# An antibody Fv against the helical face of Acinetobacter alkyl hydroperoxide reductase subunit F

A leucine projecting from one of the target's helices marked the middle of the site, ringed by side chains from the antibody's CDR-L1 loop. The target was alkyl hydroperoxide reductase subunit F from Acinetobacter, possibly a single domain of it. All structures and binding effects described here were inferred by computation, and none was observed in an experiment.

Target sequence: MLDTNTSAQLKTLLERLESPIEIVASLNGSDKSDKIKELVTEIAALSDQVTARFDGQNDRKPSFGIAKVGEQPRVFFAGLPMGHEFTSLILALLQVSGLCTESF

Starting Fv: VH: QVQLVQSGAEVKKPGASVKVSCKASGYTFTDYYINWMRQAPGQGLEWMGWINPGSGDTTYADKFQGRVTFTLDTSISTAYMELSRLRSDDTAVYYCARNLAPWLLVLGYWGQGTLVTVSS VL: DVVMTQSPLSLPVTLGQPASISCRSSQSPPRSYEYLLNHWYLQKPGQSPQLLIYLVSFRASGVPDRFSGSGSGTDFTLKISRVEAEDVGVYYCMQSLHGIATFGQGTKLEIK

The two are predicted to dock like this:
Amino acid sequence: MLDTNTSAQLKTLLERLESPIEIVASLNGSDKSDKIKELVTEIAALSDQVTARFDGQNDRKPSFGIAKVGEQPRVFFAGLPMGHEFTSLILALLQVSGLCTESF
Amino acid sequence: QVQLVQSGAEVKKPGASVKVSCKASGYTFTDYYINWMRQAPGQGLEWMGWINPGSGDTTYADKFQGRVTFTLDTSISTAYMELSRLRSDDTAVYYCARNLAPWLLVLGYWGQGTLVTVSS
Amino acid sequence: DVVMTQSPLSLPVTLGQPASISCRSSQSPPRSYEYLLNHWYLQKPGQSPQLLIYLVSFRASGVPDRFSGSGSGTDFTLKISRVEAEDVGVYYCMQSLHGIATFGQGTKLEIK
């Protein structure tokens, strides 16, 4: 789902994660669920600080949430993020990990 | 390596139009937005809008809506900015720039600039 | 319509001393994490602008570590820990919210 350039850029951005994060997907049997699973799996593969699980029980399906490991998800996406929403996903990963107070 | 090479300086009279070209190399042209900015002498940067070479979609800053048109020739990896009904305060250096990432509006790579002078 | 306001507009600095430039957005973004869409550019005399800092605090390739960025909400800061002669130029902040780019007025840094 991610092209080579996007994957390389994301890998670099994800090096700045300040805490391990988890993506928790709540899926149904739809084509969108399959695409979300693929996207989330690809993102988790770019950093050992990102994990994914697909046992989410959100009433809204398909959806996924982003959390620090050991906490409840704080940011949710209802569907496959495209265009502007993809930018929002990446910003949310960074913010949820704690990135916003670390400047040099 | 990514390069954006712009057309040469232009001198125009008020009421005319100008078309500036921006030839891209070193990457897949249709994967990244091209933005246009301008800078009047001694002034700050002003964003004019972008074009998506993959779809042809455009966005124009409100100030330029109705006077600016972005076009493409994908066969030669070139973007164009045309500004019509020129006024003396359109005198500026015009820049093209590519997004850093396909999904992130951050101006990572800039052309060398094109001076457009509008004088009577 | 967002306005990005830089301060100061002119910044004379002694070589080797620190410098700090602030940038303020006129409005909070609709989503709190969208404050990260704030970036900095340097335009050296006679040159095109170049990317310096993106996403508030990420240095672009080749940018020395004496440059740092920070911020949250509507307030953003660029710092140079020790100014060198090559740092002379005009610094611009930019917000890229919702596919719209908005520049600050610029801050001219010069050696006094």

Numbering ran sequentially along each chain, without an antibody scheme. Binder residues are marked VH or VL, and unmarked residues belong to the target.

In the starting model, VL Y33, VL L36 and VL L37 surrounded that leucine, L91. VH W103, in CDR-H3, lay among T6, L10, L13, F86, T87 and I90, while CDR-L2 covered L13, R16 and L94. Each step applied replacements chosen by a script to the incumbent, the best design up to that point.

## CDR-L1 over L91 and Q95

Step 1 made VL Y33->F, at a tyrosine that rested against S88, L91 and Q95. Predicted binding was essentially unchanged, and the starting design remained the incumbent. The phenylalanine kept those neighbours and added A92, although VL S32 lost its hydrogen bond to Q95. The ring apparently did the packing without needing its hydroxyl.

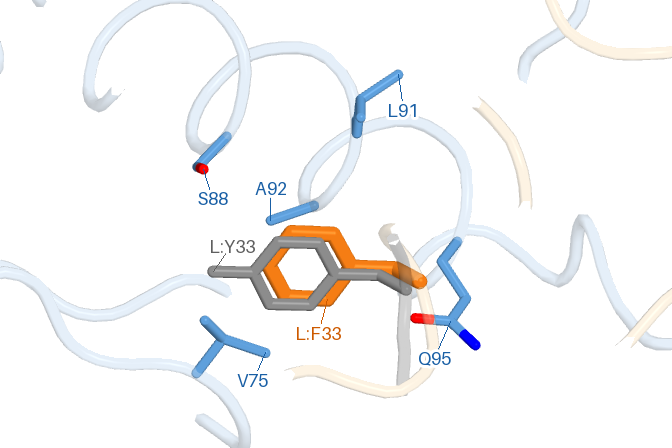
VL Y33->F is shown with the old side chain in gray, the new one in orange, and target residues V75, S88, L91, A92 and Q95 in blue. Here and below, any dashes link polar atoms that lie close in one sampled model; the discussion ignores those that don't recur across predictions.

Step 2 tried VL Y33->V, removing the same ring from S88, L91 and Q95. The replacement was predicted to be tolerated, but offered no gain and was not kept. Valine reached only L91 and Q95, and the Fv shifted so that VH W50 met H84. That new contact may have compensated for the smaller side chain.

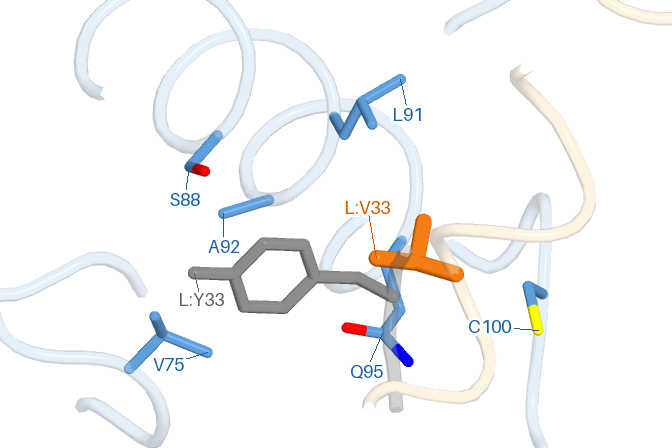
VL Y33->V appears with target residues V75, S88, L91, A92, Q95 and C100.

## CDR-L3 beside H84

In step 3, VL H98->Q replaced a histidine that only grazed H84. Computed binding went up, and the variant became the incumbent. The glutamine had no lasting contact with the target, so the contacts did not explain the gain.

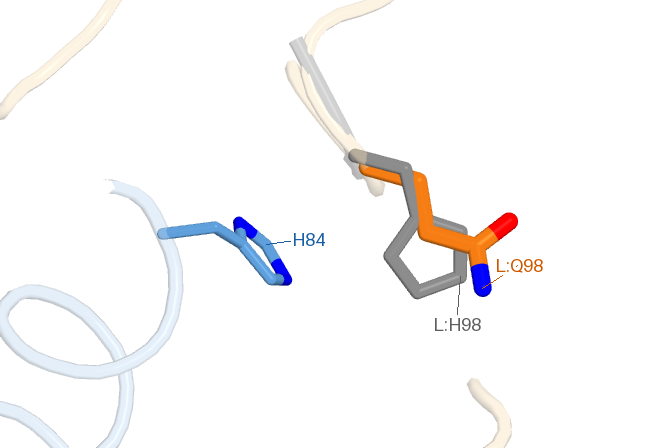
VL H98->Q is drawn beside target H84.

## The VL contact patch and its margins

Step 4 combined VL Y35->F + VL L36->A + VL L55->N. The tyrosine had brushed Q95, L99 and T101, while VL L36 had lain against L91 and VL L55 against L13. The variant was a far poorer predicted binder and was dropped. It could not be placed on the target with confidence. Shortening one leucine and making the other polar plausibly stripped cover from both target leucines, but no single replacement could be blamed.

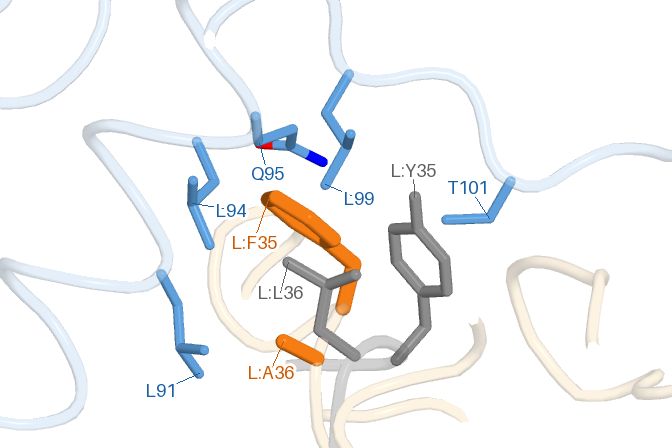
VL Y35->F and VL L36->A are laid onto the earlier design's pose, with target L91, L94, Q95, L99 and T101.

Step 5 introduced VH L105->F + VL P30->L + VL S32->P. Of the old residues, only the serine had engaged the target steadily, through a hydrogen bond to Q95. Predicted binding was improved, and all three replacements were carried forward.

VH F105 and VL L30 made no stable contact, and VL P32 merely skimmed Q95. Elsewhere, VL L36 gained packing against Q95 and VL L55 against L91. The backbone hydrogen bond between VH L100 and Q9 disappeared, as did the salt bridge from VL R31 to E85 and its hydrogen bond to S88. The loops may have traded polar contacts for closer packing, though the responsible replacement was not isolated.

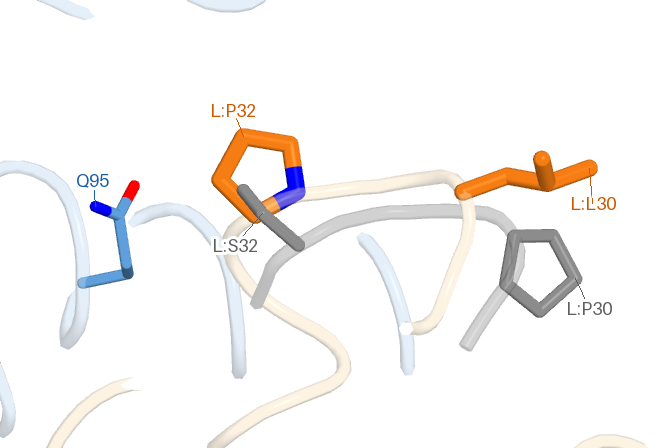
VL S32->P and VL P30->L are shown with target Q95.

## CDR-H3 and the VL loops across the helices

Step 6 tested VH W103->H + VL R31->S + VL S57->T. The tryptophan had sat among L10, L13, F86, T87 and I90, with a hydrogen bond to Q9 and a backbone hydrogen bond to T87. VL S57 had hydrogen-bonded to R16, whereas VL R31 no longer had a steady partner. Computed binding went down sharply, and the incumbent stood. No reliable pose emerged. Histidine is smaller and more polar than tryptophan and probably suited the hydrophobic pocket poorly, although a disturbance at R16 could have contributed.

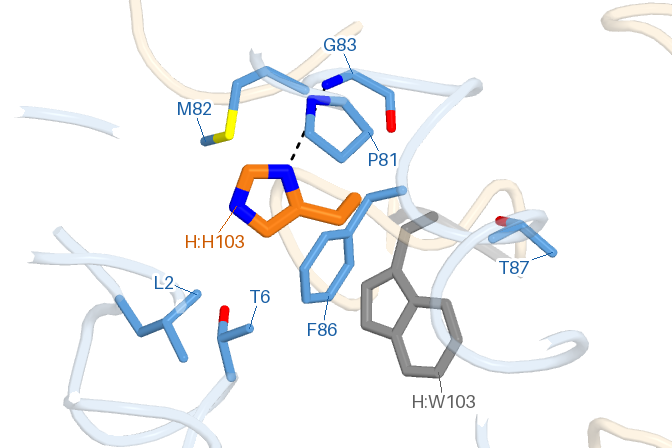
VH W103->H is shown with target L2, T6, P81, M82, G83, F86 and T87.

Step 7 made VL R31->F + VL Y33->L + VL F58->L. The arginine had no regular contact, but the tyrosine had covered V75, S88, L91, A92 and Q95, and the phenylalanine had covered L13, R16, L94 and L99. This design was far inferior by the score and was set aside. Its position on the target was too uncertain to read contacts from. The loss of two broad aromatic faces was a likely cause, with the share of each unresolved.

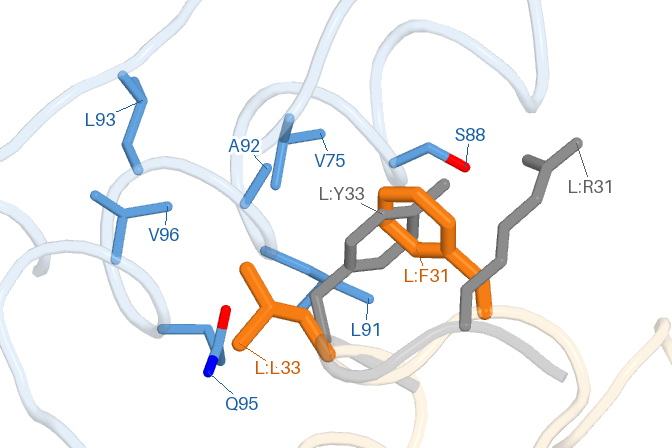
VL Y33->L and VL R31->F are overlaid on the earlier design's pose, near target V75, S88, L91, A92, L93, Q95 and V96.

Step 8 exchanged two prolines, VH P102->S + VL P32->S. The first had made no steady contact, and the second had lightly touched Q95. The pair was predicted to be advantageous and entered the incumbent. VH S102 just reached T6, and the restored VL S32 recovered its hydrogen bond to Q95, while VL L55 slipped off L91. Either that bond or a freer backbone beside VH W103 could have accounted for the gain. The result also suggested that the proline from step 5 was dispensable.

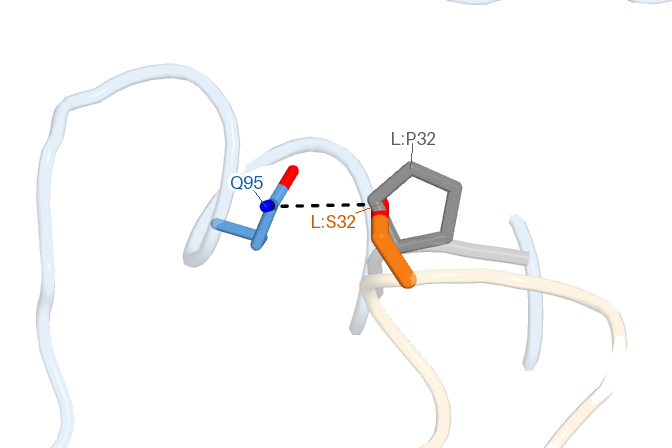
VL P32->S is drawn next to target Q95.

Step 9 brought together VH S102->I + VL Y33->L + VL V56->W. The serine had grazed T6, the tyrosine had lain over S88, L91, A92 and Q95, and the valine had lacked a consistent partner. Predicted binding was greatly reduced, so none of these was kept. The model gave no trustworthy arrangement of the complex. Added bulk in CDR-H3 or CDR-L2 might have crowded the interface, and this was also the second large loss to include leucine at VL position 33.

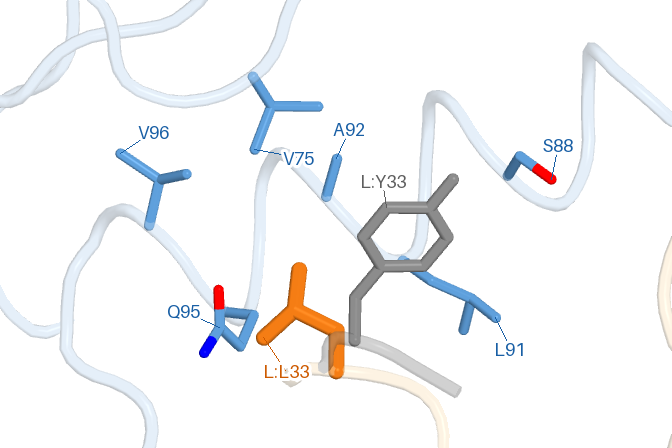
VL Y33->L is placed on the earlier design's pose, with target V75, S88, L91, A92, Q95 and V96.

## The edges near T87, C100 and H84

Step 10 was the single replacement VH L104->T, at a leucine with only a glancing contact to T87. The result was a much poorer predicted binder, and the leucine stayed. Threonine made no persistent contact, VL Y54 lost its packing against L13, and VL Y35 gained a hydrogen bond to the backbone of C100. These changes seemed small for so large a loss. The leucine may have supported CDR-H3 or its fit against VL in a way that a short, polar, beta-branched residue could not.

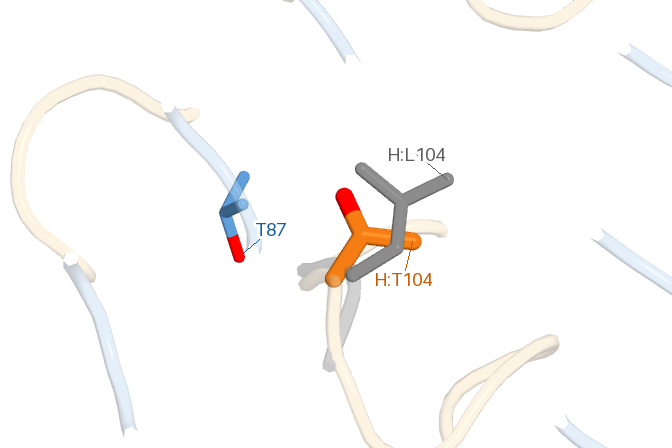
VH L104->T appears beside target T87.

In step 11, VL N38->R changed an asparagine that had no steady contact with the target. The variant was superior by the score and took over as incumbent. The arginine came only into faint contact with C100 and formed no salt bridge to the target. Its long side chain might have helped to settle the surrounding loops, but the contacts left the gain largely unexplained.

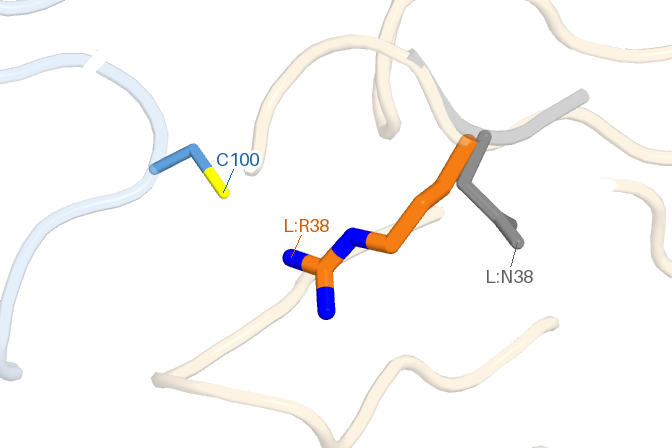
VL N38->R is shown with target C100.

Step 12 tried VH Y33->D + VL V56->L + VL Q98->H. The VH tyrosine had brushed H84, the valine by now rested on C100, and the glutamine had no stable partner. Computed binding stayed about level, and the incumbent was retained. None of the new residues held a target contact, though VL S32 gained packing against the target's F104. The contacts at H84 and C100 from these positions seemed expendable, unless opposing effects had cancelled.

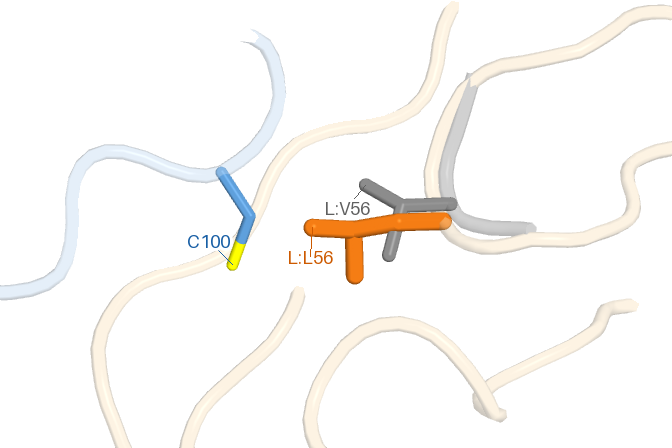
VL V56->L is drawn with target C100.

## The F86 pocket and the L91 surface

Step 13 paired VH Y32->N + VH W103->F. The tyrosine had lightly touched N5, and the tryptophan had filled the pocket of L10, L13, F86, T87 and I90 while hydrogen-bonding to Q9. Predicted binding was reduced, and the pair was discarded.

The phenylalanine stayed in the pocket, against T6, Q9, L10, L13, F86 and I90. It kept the backbone hydrogen bond to T87 but had no ring NH to offer Q9. That glutamine instead met VH A101, the backbone of VH S102 and, faintly, VH N32. VL Y54 and VL L55 both left L13, and VL L36 exchanged L94 for L99. A smaller ring may have seated the Fv differently at the expense of VL packing, although the effect of VH Y32->N was not separated.

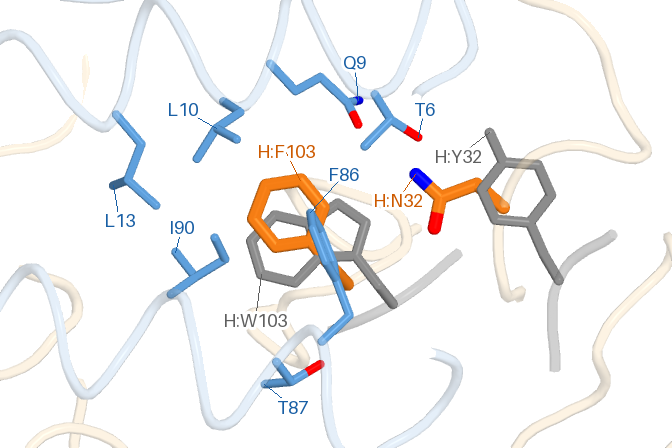
VH W103->F and VH Y32->N are shown with target T6, Q9, L10, L13, F86, T87 and I90.

Step 14 made VL Y33->L alone, where the tyrosine had spanned V75, S88, L91, A92 and Q95. The replacement was predicted to be severely damaging and was not adopted. Leucine retained only L91 and Q95, and VL L36 lost contact with L94. This replacement could therefore have explained much of the loss in steps 7 and 9.

Losing the ring was not a complete explanation, since valine had been tolerated with the same reduced contacts. Valine, however, had been tested in the starting design, and the pose had shifted with it. A flat ring probably suited this surface most dependably, while the fate of an aliphatic residue depended on its shape or on the rest of the Fv.

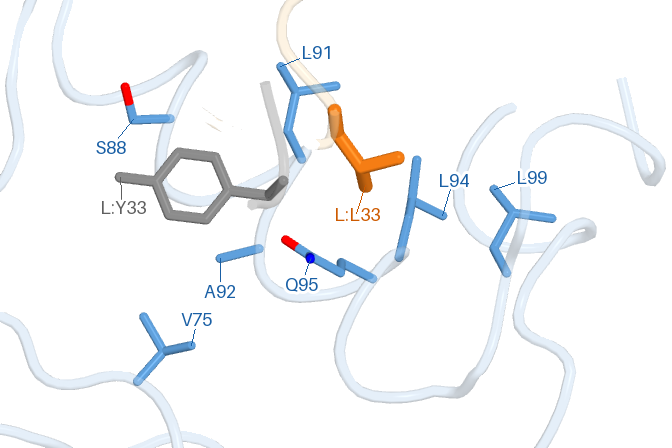
VL Y33->L appears with target V75, S88, L91, A92, L94, Q95 and L99.

Step 15 combined VH W103->K + VL L55->M. The tryptophan had occupied the pocket around F86, bonded to Q9 and T87, and the leucine had leaned on L13. Computed binding went down steeply, leaving the incumbent in place. No dependable pose was found. A flexible, charged lysine in a largely nonpolar pocket was the likelier cause, though the methionine was never tested alone.

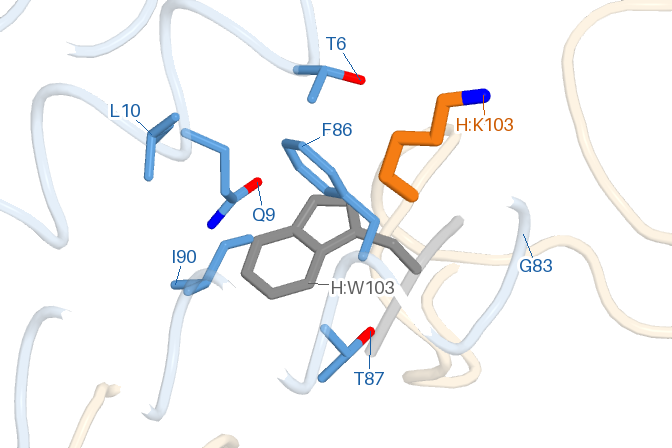
VH W103->K is drawn with target T6, Q9, L10, G83, F86, T87 and I90.

## The interface as a whole

The best design was the incumbent from step 11, a far better predicted binder than the start, with a confidently modelled interface. It carried VH P102->S + VH L105->F + VL P30->L + VL N38->R + VL H98->Q. VL position 32 had returned to its original serine.

Final Fv: VH: QVQLVQSGAEVKKPGASVKVSCKASGYTFTDYYINWMRQAPGQGLEWMGWINPGSGDTTYADKFQGRVTFTLDTSISTAYMELSRLRSDDTAVYYCARNLASWLFVLGYWGQGTLVTVSS VL: DVVMTQSPLSLPVTLGQPASISCRSSQSPLRSYEYLLRHWYLQKPGQSPQLLIYLVSFRASGVPDRFSGSGSGTDFTLKISRVEAEDVGVYYCMQSLQGIATFGQGTKLEIK

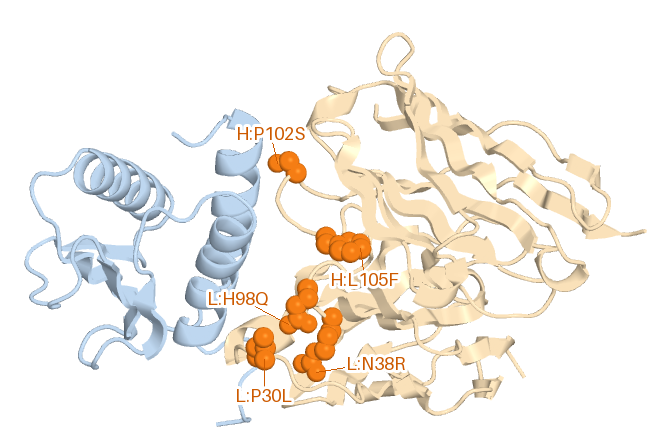
The whole final complex is shown with the target in pale blue, the binder in pale orange, and the side chains that differ from the start as orange spheres.

The predictions favored a binder that kept large aromatic side chains on the target's helices. VH position 103 did best as tryptophan, which could both fill the pocket of L10, L13, F86 and I90 and hydrogen-bond to Q9. VL position 33 favored tyrosine over S88, L91, A92 and Q95, with phenylalanine or valine tolerated in the starting design.

Around these, the final model placed VL L36 and VL L37 on L91, VL Y54 and VL L55 on L13, and VL F58 across L13, R16, L94 and L99. VL S57 supplied hydrogen bonds to R16. These positions appeared to suit hydrophobic side chains and, at R16, a small polar one, although none was varied alone.

The computed gains came from peripheral loop positions with little direct contact, while the core stayed intact. The predictions disfavored leucine at VL position 33 and threonine at VH position 104, where even a marginal contact residue mattered. They also went against every combination that put a smaller or charged residue at VH position 103, or that thinned the hydrophobic cover over L13 and L91.